The starting design was a nanobody modelled against 8-oxo-dGTP diphosphatase from Bacillales.

Target sequence: MQRVTNCILKHQNHILLLQKPSKGWYAMPGGKMEQGENIKESVIREFKEETGLYLMEPKLRGVFTMVKKEQYSLEKEWMMYTFFCDCFEGELLEQSKEGKLKWIPVEEVSNLPTAPSDKFIHQHLLHRQAILYGTFEYGADYQLTDYRFN

Starting nanobody: EVQLVESGGGVVQPGGSLRLSCAASGFWGPKGITYWYRQAAGIERELIAAISHKHSPFYVDSVKGRFTISRDNSENTMYLQMNSLRAEDTGLYYCARWFPDEKGSLGDPFAPFSWGQGTLVTVSS

Predicted complex (target, then binder):
Amino acid sequence: MQRVTNCILKHQNHILLLQKPSKGWYAMPGGKMEQGENIKESVIREFKEETGLYLMEPKLRGVFTMVKKEQYSLEKEWMMYTFFCDCFEGELLEQSKEGKLKWIPVEEVSNLPTAPSDKFIHQHLLHRQAILYGTFEYGADYQLTDYRFN
Amino acid sequence: EVQLVESGGGVVQPGGSLRLSCAASGFWGPKGITYWYRQAAGIERELIAAISHKHSPFYVDSVKGRFTISRDNSENTMYLQMNSLRAEDTGLYYCARWFPDEKGSLGDPFAPFSWGQGTLVTVSS
């Protein structure tokens, strides 16, 4: 089963997001977990690779089962672990190979073009410190069709 | 060709209730998530609630316990029941939804929302 880690880094009432070049949509920096890593090692490595910043004490705030329908009633499933951090070291990369790095004011985040599931994740991570457990269901057309939270 | 139409806004006293509706003006596809946003004067729109086609609700903290979102799939209509209204709930309320593109094919899953025109809610002190 594939495992993905990502993080919201908050600094001075802004969060750091990556604007993808193809559609201009925003994503939390992160990526696929490598063999033998734990989720904290993964998010620190992925975040540094994409942003140049070293996360100091990232905290797990979301555990999500992602389900996507495929052709012939097949389903794909992966885990996503989302962290929150407000302390970092290093210098932000001037250019990222994955897109443009932008500090976004917290109050503007809900209006950004993002993956539909991110709207719920951002809302939780910016307002709550508890771990959110959830399932997100996507259709074959990548449309978010349902969610469940605990 | 498919447009979202909000209704049910009005003037109400603090502590009062209103029920907002969001309906498509044309064919209402069953898939996806439908959202309520609100916009107070001088502020960006903010997400306040959402509901899936399977009736799974979501609420932000400022409305949880006071607002109830529901969906009638047979009528392709979404509702927002707003109780215990406060002055800070005053604003223009929008519904939003992702729609397939105009050619009837599957659209870009990350395309911007389609928005309604908004319905005004005024909670007078």
């Amino acid at each position: 089963m594939q495992r993905v880690t990502n993080c919201i880094l908050k600094h001075q009432n802004h969060i750091l997001l990556l604007q993808k070049p193809s559609k201009g949509w925003y994503a939390m920096p992160g990526g696929k977990m490598e063999q033998g890593e734990n989720i904290k090692e993964s998010v620190i490595r992925e975040f540094k690779e994409e942003t140049g910043l070293y996360l100091m004490e990232p905290k797990l705030r979301g555990v999500f089962t992602m389900v996507k329908k495929e052709q012939y009633s097949l389903e794909k499933e992966w885990m996503m672990y989302t962290f929150f951090c407000d302390c970092f070291e290093g210098e932000l990369l001037e250019q990222s190979k994955e897109g443009k790095l932008k500090w976004i004011p917290v109050e503007e985040v809900s209006n950004l073009p993002t993956a539909p599931s991110d709207k719920f994740i951002h809302q939780h991570l910016l307002h709550r410190q508890a771990i959110l457990y959830g399932t997100f269901e996507y259709g074959a057309d990548y449309q978010l069709t349902d969610y469940r939270f605990n | 060709e498919v447009q979202l139409v909000e209704s049910g806004g009005g003037v109400v006293q603090p502590g009062g209730s209103l029920r907002l509706s969001c309906a498509a003006s044309g064919f209402w596809g069953p898939k996806g998530i439908t959202y309520w946003y609100r916009q107070a004067a001088g502020i960006e729109r903010e997400l306040i609630a959402a509901i899936s086609h399977k009736h799974s609700p979501f609420y932000v903290d400022s409305v949880k316990g006071r607002f109830t979102i529901s969906r009638d799939n047979s009528e392709n209509t979404m509702y927002l029941q707003m109780n215990s209204l406060r002055a800070e709930d005053t604003g223009l309320y929008y519904c939003a939804r992702w729609f397939p593109d105009e050619k009837g094919s599957l659209g870009d899953p990350f395309a911007p929302f389609s928005w309604g025109q908004g319905t005004l809610v005024t909670v007078s002190s």

All structures and binding changes here came from computation, not measurement. Numbering runs sequentially along each chain, with no antibody scheme.

The nanobody's CDR2 lay along the target strand carrying D146 and Y147, while CDR1 met target F120 and L144. CDR3 reached toward target K23, W25 and P116, and the framework contributed too, including a salt bridge from D61 to target R128.

## Candidate 1: G32E

G32E was predicted to weaken binding greatly. In CDR1, G32 had only grazed target L144, and the mutant could not be placed reliably. The loop may need glycine's small size or backbone freedom.

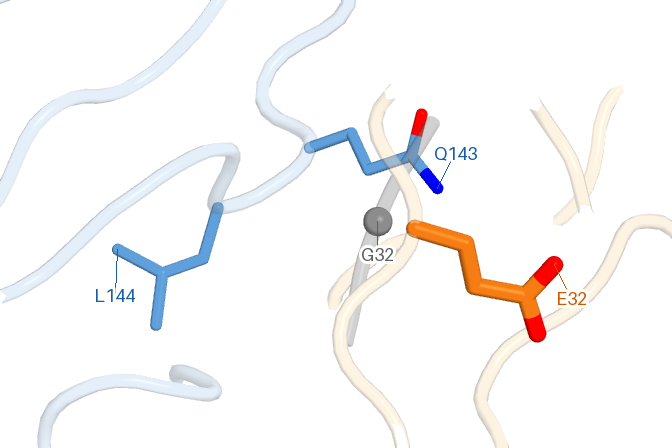
G32E near target Q143 and L144, with the old residue gray, the new side chain orange and target residues blue. Only one of the repeated predictions is pictured each time, with dashes for its possible hydrogen bonds; a bond that most other predictions lack is treated as absent in the text.

## Candidate 2: W98F

With W98F, predicted affinity rose, and this became the working design. The CDR3 tryptophan had rested against target Q143, whereas phenylalanine met target P116 and K119, perhaps fitting that helix better with its smaller ring. In the framework, E44 gained a hydrogen bond to target N111, and L47 reached target K119.

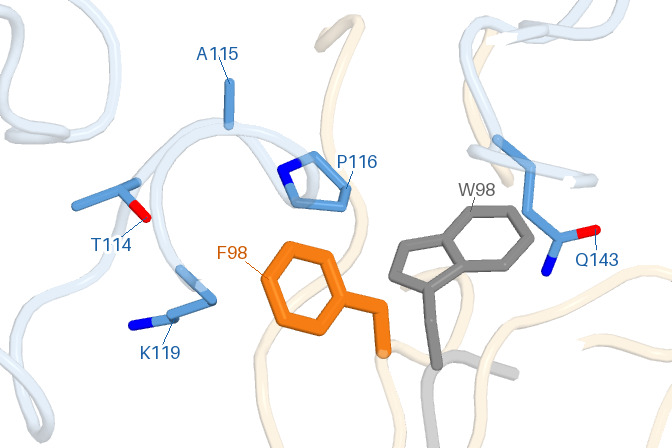
W98F with target P116, K119 and Q143.

## Candidate 3: I33P+P57T

I33P+P57T was expected to be a much weaker binder. CDR1's I33 had sat against target L144 and Y147, while CDR2's P57 only brushed Y147. No dependable pose emerged. Adding or removing a proline could have disturbed either loop's backbone.

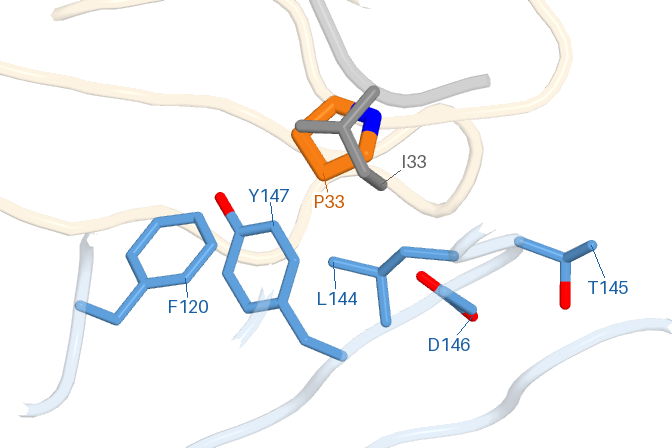
I33P beside target F120, L144 and Y147.

## Candidate 4: A50W+S56V

Predicted binding was sharply reduced by A50W+S56V, with no convincing placement. Both CDR2 residues had made backbone hydrogen bonds to target Y147. A50 also contacted target F120, where tryptophan may be too bulky, and S56 hydrogen-bonded to target D146, which valine's side chain cannot do.

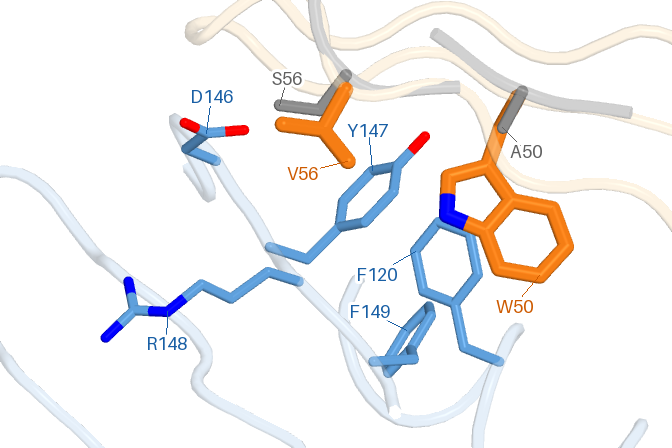
A50W+S56V laid onto the earlier design's pose, near target F120, D146 and Y147.

## Candidate 5: S52E

Predicted affinity fell steeply with S52E. The CDR2 serine had hydrogen-bonded to target D146, and the mutant had no reliable pose. Replacing a small hydrogen-bond donor with a longer, negative side chain probably brought repulsion and crowding.

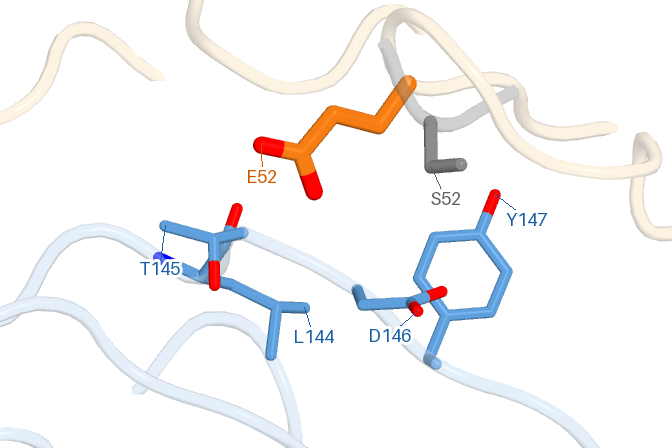
S52E beside target D146 and Y147.

## Candidate 6: K54H

K54H was predicted to weaken binding substantially. Histidine kept this CDR2 position against target D146 but lost the salt bridge to target E137, plausibly because it is mostly uncharged. Binder H53 also lost its hold on target T145.

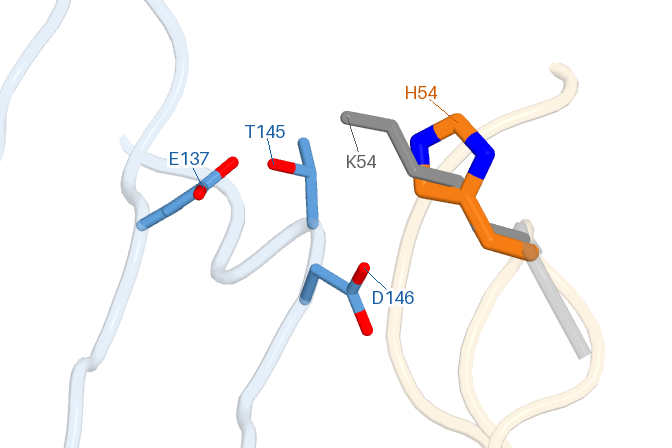
K54H with target E137, T145 and D146.

## Candidate 7: I33V

I33V was expected to be a stronger binder and was carried forward. Valine preserved the packing against target L144 and Y147 and added a hydrogen bond between its backbone and that of target L144. The shorter side chain may have let CDR1 settle closer, although H53 lost its contacts with target T145.

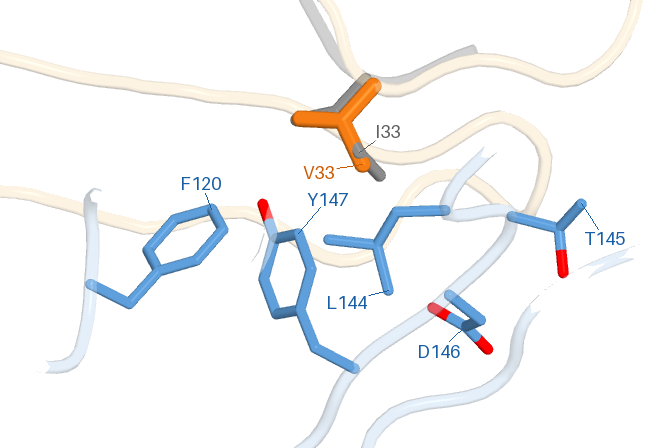
I33V with target F120, L144 and Y147.

## Candidate 8: F58L+G107F

For F58L+G107F, predicted affinity dropped far below the working design's, and the pose was uncertain. CDR2's F58 had nestled among target F120, Q123, Y147 and F149, a largely aromatic patch that leucine may fill poorly. G107 had no consistent contact, but a bulky replacement could have reshaped CDR3.

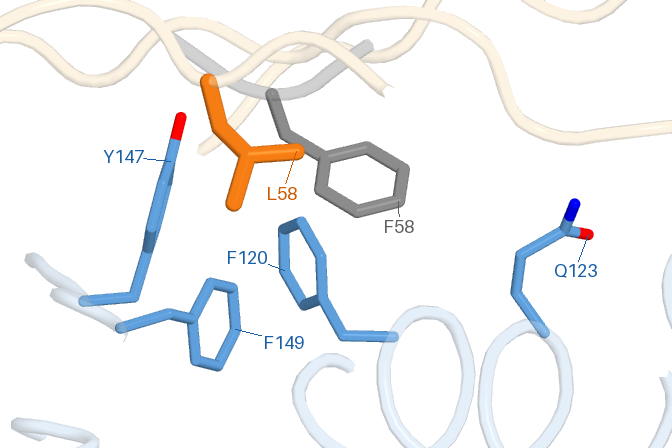
F58L among target F120, Q123, Y147 and F149.

## Candidate 9: D108F

D108F left predicted binding essentially unchanged and was not kept. This CDR3 position traded a salt bridge to target K23 and contact with target W25 for packing against target A115 and Y142. The nonpolar gain apparently balanced the loss.

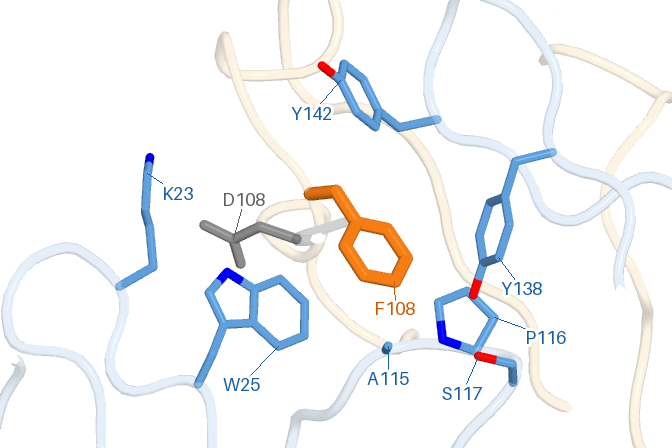
D108F with target K23, W25, A115 and Y142.

## Candidate 10: Y35F+A111G

Y35F+A111G improved predicted binding and became the working design. In CDR1, F35 stayed against target K119 and F120 but gave up tyrosine's hydrogen bond to the backbone of target P116. CDR3 position 111 made no lasting contact either way, so the contacts did not explain the gain.

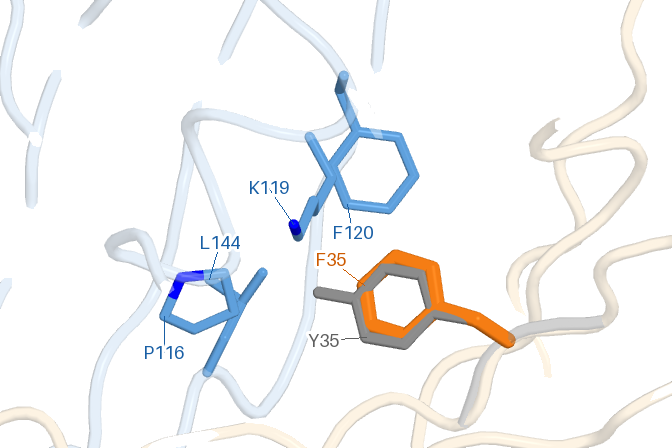
Y35F with target P116, K119 and F120.

## Candidate 11: I51Q+H53G+P109L

I51Q+H53G+P109L greatly reduced predicted binding. Position 51 still skimmed target Y147 and position 109 still met target Y142, but position 53 lost its backbone hydrogen bond to target T145. Binder H55 replaced S56 in bonding to target D146, suggesting a CDR2 rearrangement.

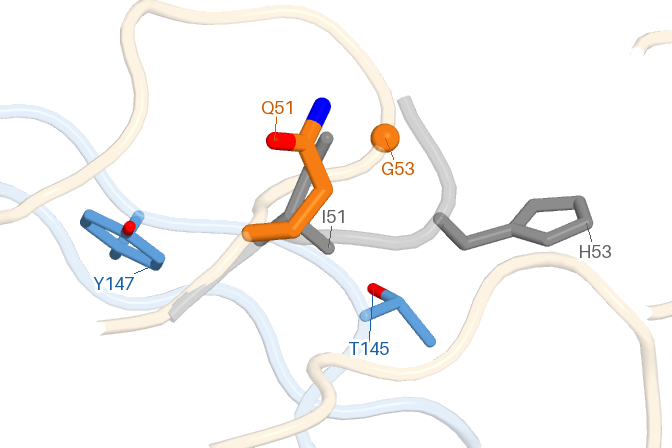
I51Q+H53G near target T145 and Y147.

## Candidate 12: I51F

I51F was expected to be a far weaker binder. Neither residue made much contact with target Y147, yet H55 again replaced S56 at target D146, and S52 lost its packing there. The repeated pattern suggested that isoleucine supports CDR2's shape.

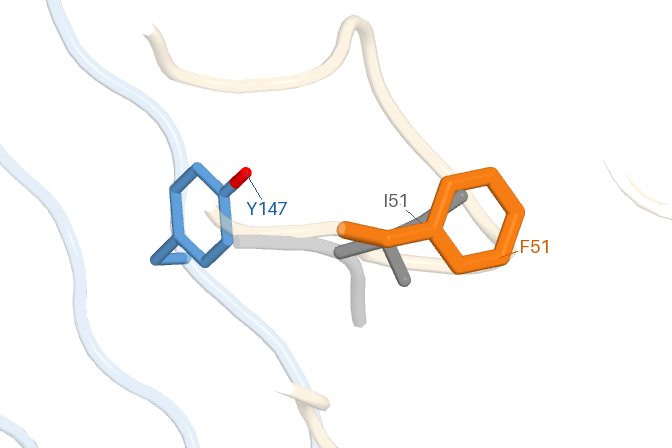
I51F near target Y147.

## Candidate 13: P30R+F35Y+D108N

P30R+F35Y+D108N was predicted to strengthen binding, and all three mutations were kept. The restored Y35 regained its hydrogen bond to the backbone of target P116, while CDR1's R30 just brushed target Q143. N108 stayed against target W25 but lost the aspartate's hydrogen bonds to target S22, K23 and W25. Binder F98, P109 and W115 gained packing. No mutation could be credited alone.

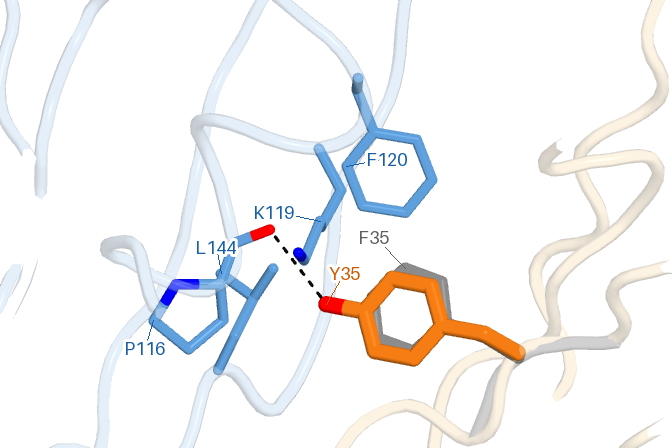
F35Y with target P116, K119 and F120.

## Candidate 14: V33P+P109D+F110G

Predicted affinity fell sharply with V33P+P109D+F110G. P33, which has no backbone NH, lost the hydrogen bond to target L144. In CDR3, P109 and F110 had together covered target W25, A115, P116, Y138 and Y142, and neither replacement held any contact. Both losses plausibly mattered.

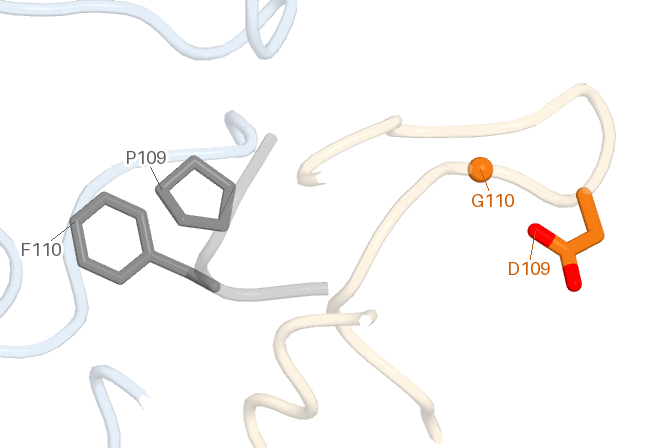
P109D+F110G with the old binder laid onto the new pose and no target residue close enough to draw.

## Candidate 15: K54D

K54D was predicted to weaken binding severely. It removed the salt bridge to target E137 and put a negative charge beside target D146. Together with K54H, this suggested that the acidic patch favors a positive partner.

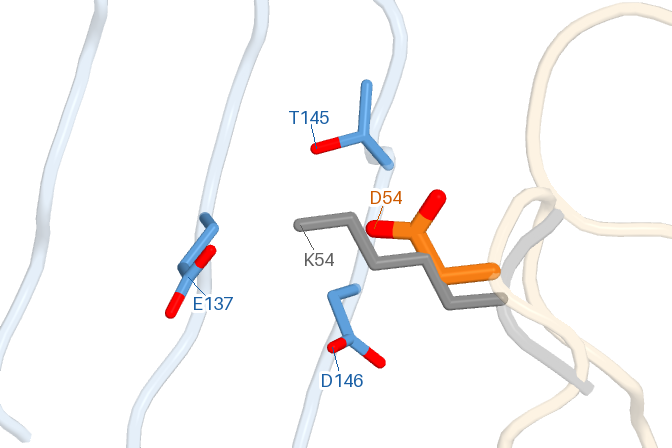
K54D with target E137, T145 and D146.

## Candidate 16: R30K+S52Q+F98M

R30K+S52Q+F98M was expected to bind far more weakly and gave no trustworthy pose. R30 had been peripheral, but S52 had bonded to target D146, and F98 had lain against target T114, P116 and K119. Glutamine, like glutamate, may be too long at position 52, though losing the ring could also have contributed.

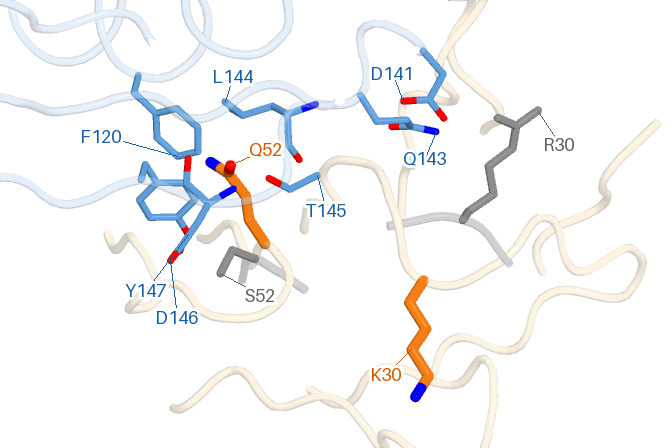
R30K+S52Q laid onto the earlier design's pose, near target Q143, D146 and Y147.

## Candidate 17: Y35W+F98S+L106F

Predicted binding was much reduced with Y35W+F98S+L106F. W35 contacted target P116, K119 and F120 but lacked tyrosine's hydrogen bond. S98 kept only target P116, and CDR3 position 106 stayed marginal. Poorer packing at position 98 was a plausible cause, though not isolated.

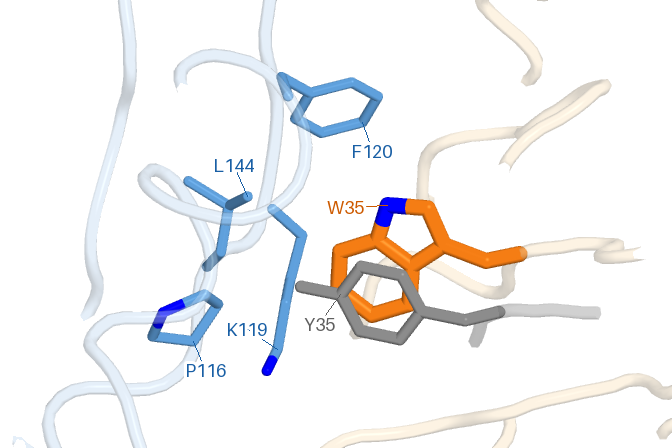
Y35W with target P116, K119 and F120.

## What the predictions favored

Candidate 13 was the best overall, with a confidently modelled interface and much stronger predicted binding than the starting design. Its net mutations were P30R+I33V+W98F+D108N+A111G, of which only W98F and I33V were tested alone.

Final sequence: EVQLVESGGGVVQPGGSLRLSCAASGFWGRKGVTYWYRQAAGIERELIAAISHKHSPFYVDSVKGRFTISRDNSENTMYLQMNSLRAEDTGLYYCARFFPDEKGSLGNPFGPFSWGQGTLVTVSS

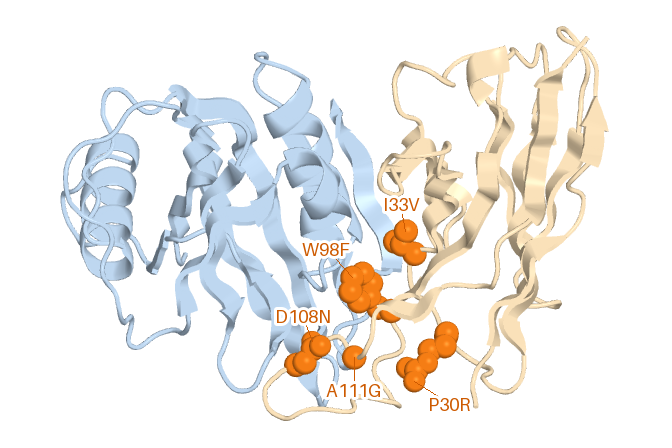
The whole final complex, with the target pale blue, the binder pale orange and side chains that differ from the start as orange spheres.

Along the target's L144 to Y147 stretch, the predictions favored compact binder residues that allow close hydrogen bonding: valine at 33, alanine at 50, and serines at 52 and 56. They also favored isoleucine at 51, apparently as support, and a positive lysine at 54 facing target E137.

Rings carried much of the remaining interface: binder Y35 and F58 on target F120, F98 on target P116 and K119, and P109 and F110 on target W25 and Y142. Tyrosine and phenylalanine at 35 each appeared in an improved candidate, and position 108 tolerated varied chemistry.

The predictions argued against acidic residues near target D146, glutamate at 32 and an aromatic ring at 51. With less certainty, because the mutations came in combinations, they also disfavored proline at 33, bulk at 50, and removing the rings at 58, 98, 109 or 110.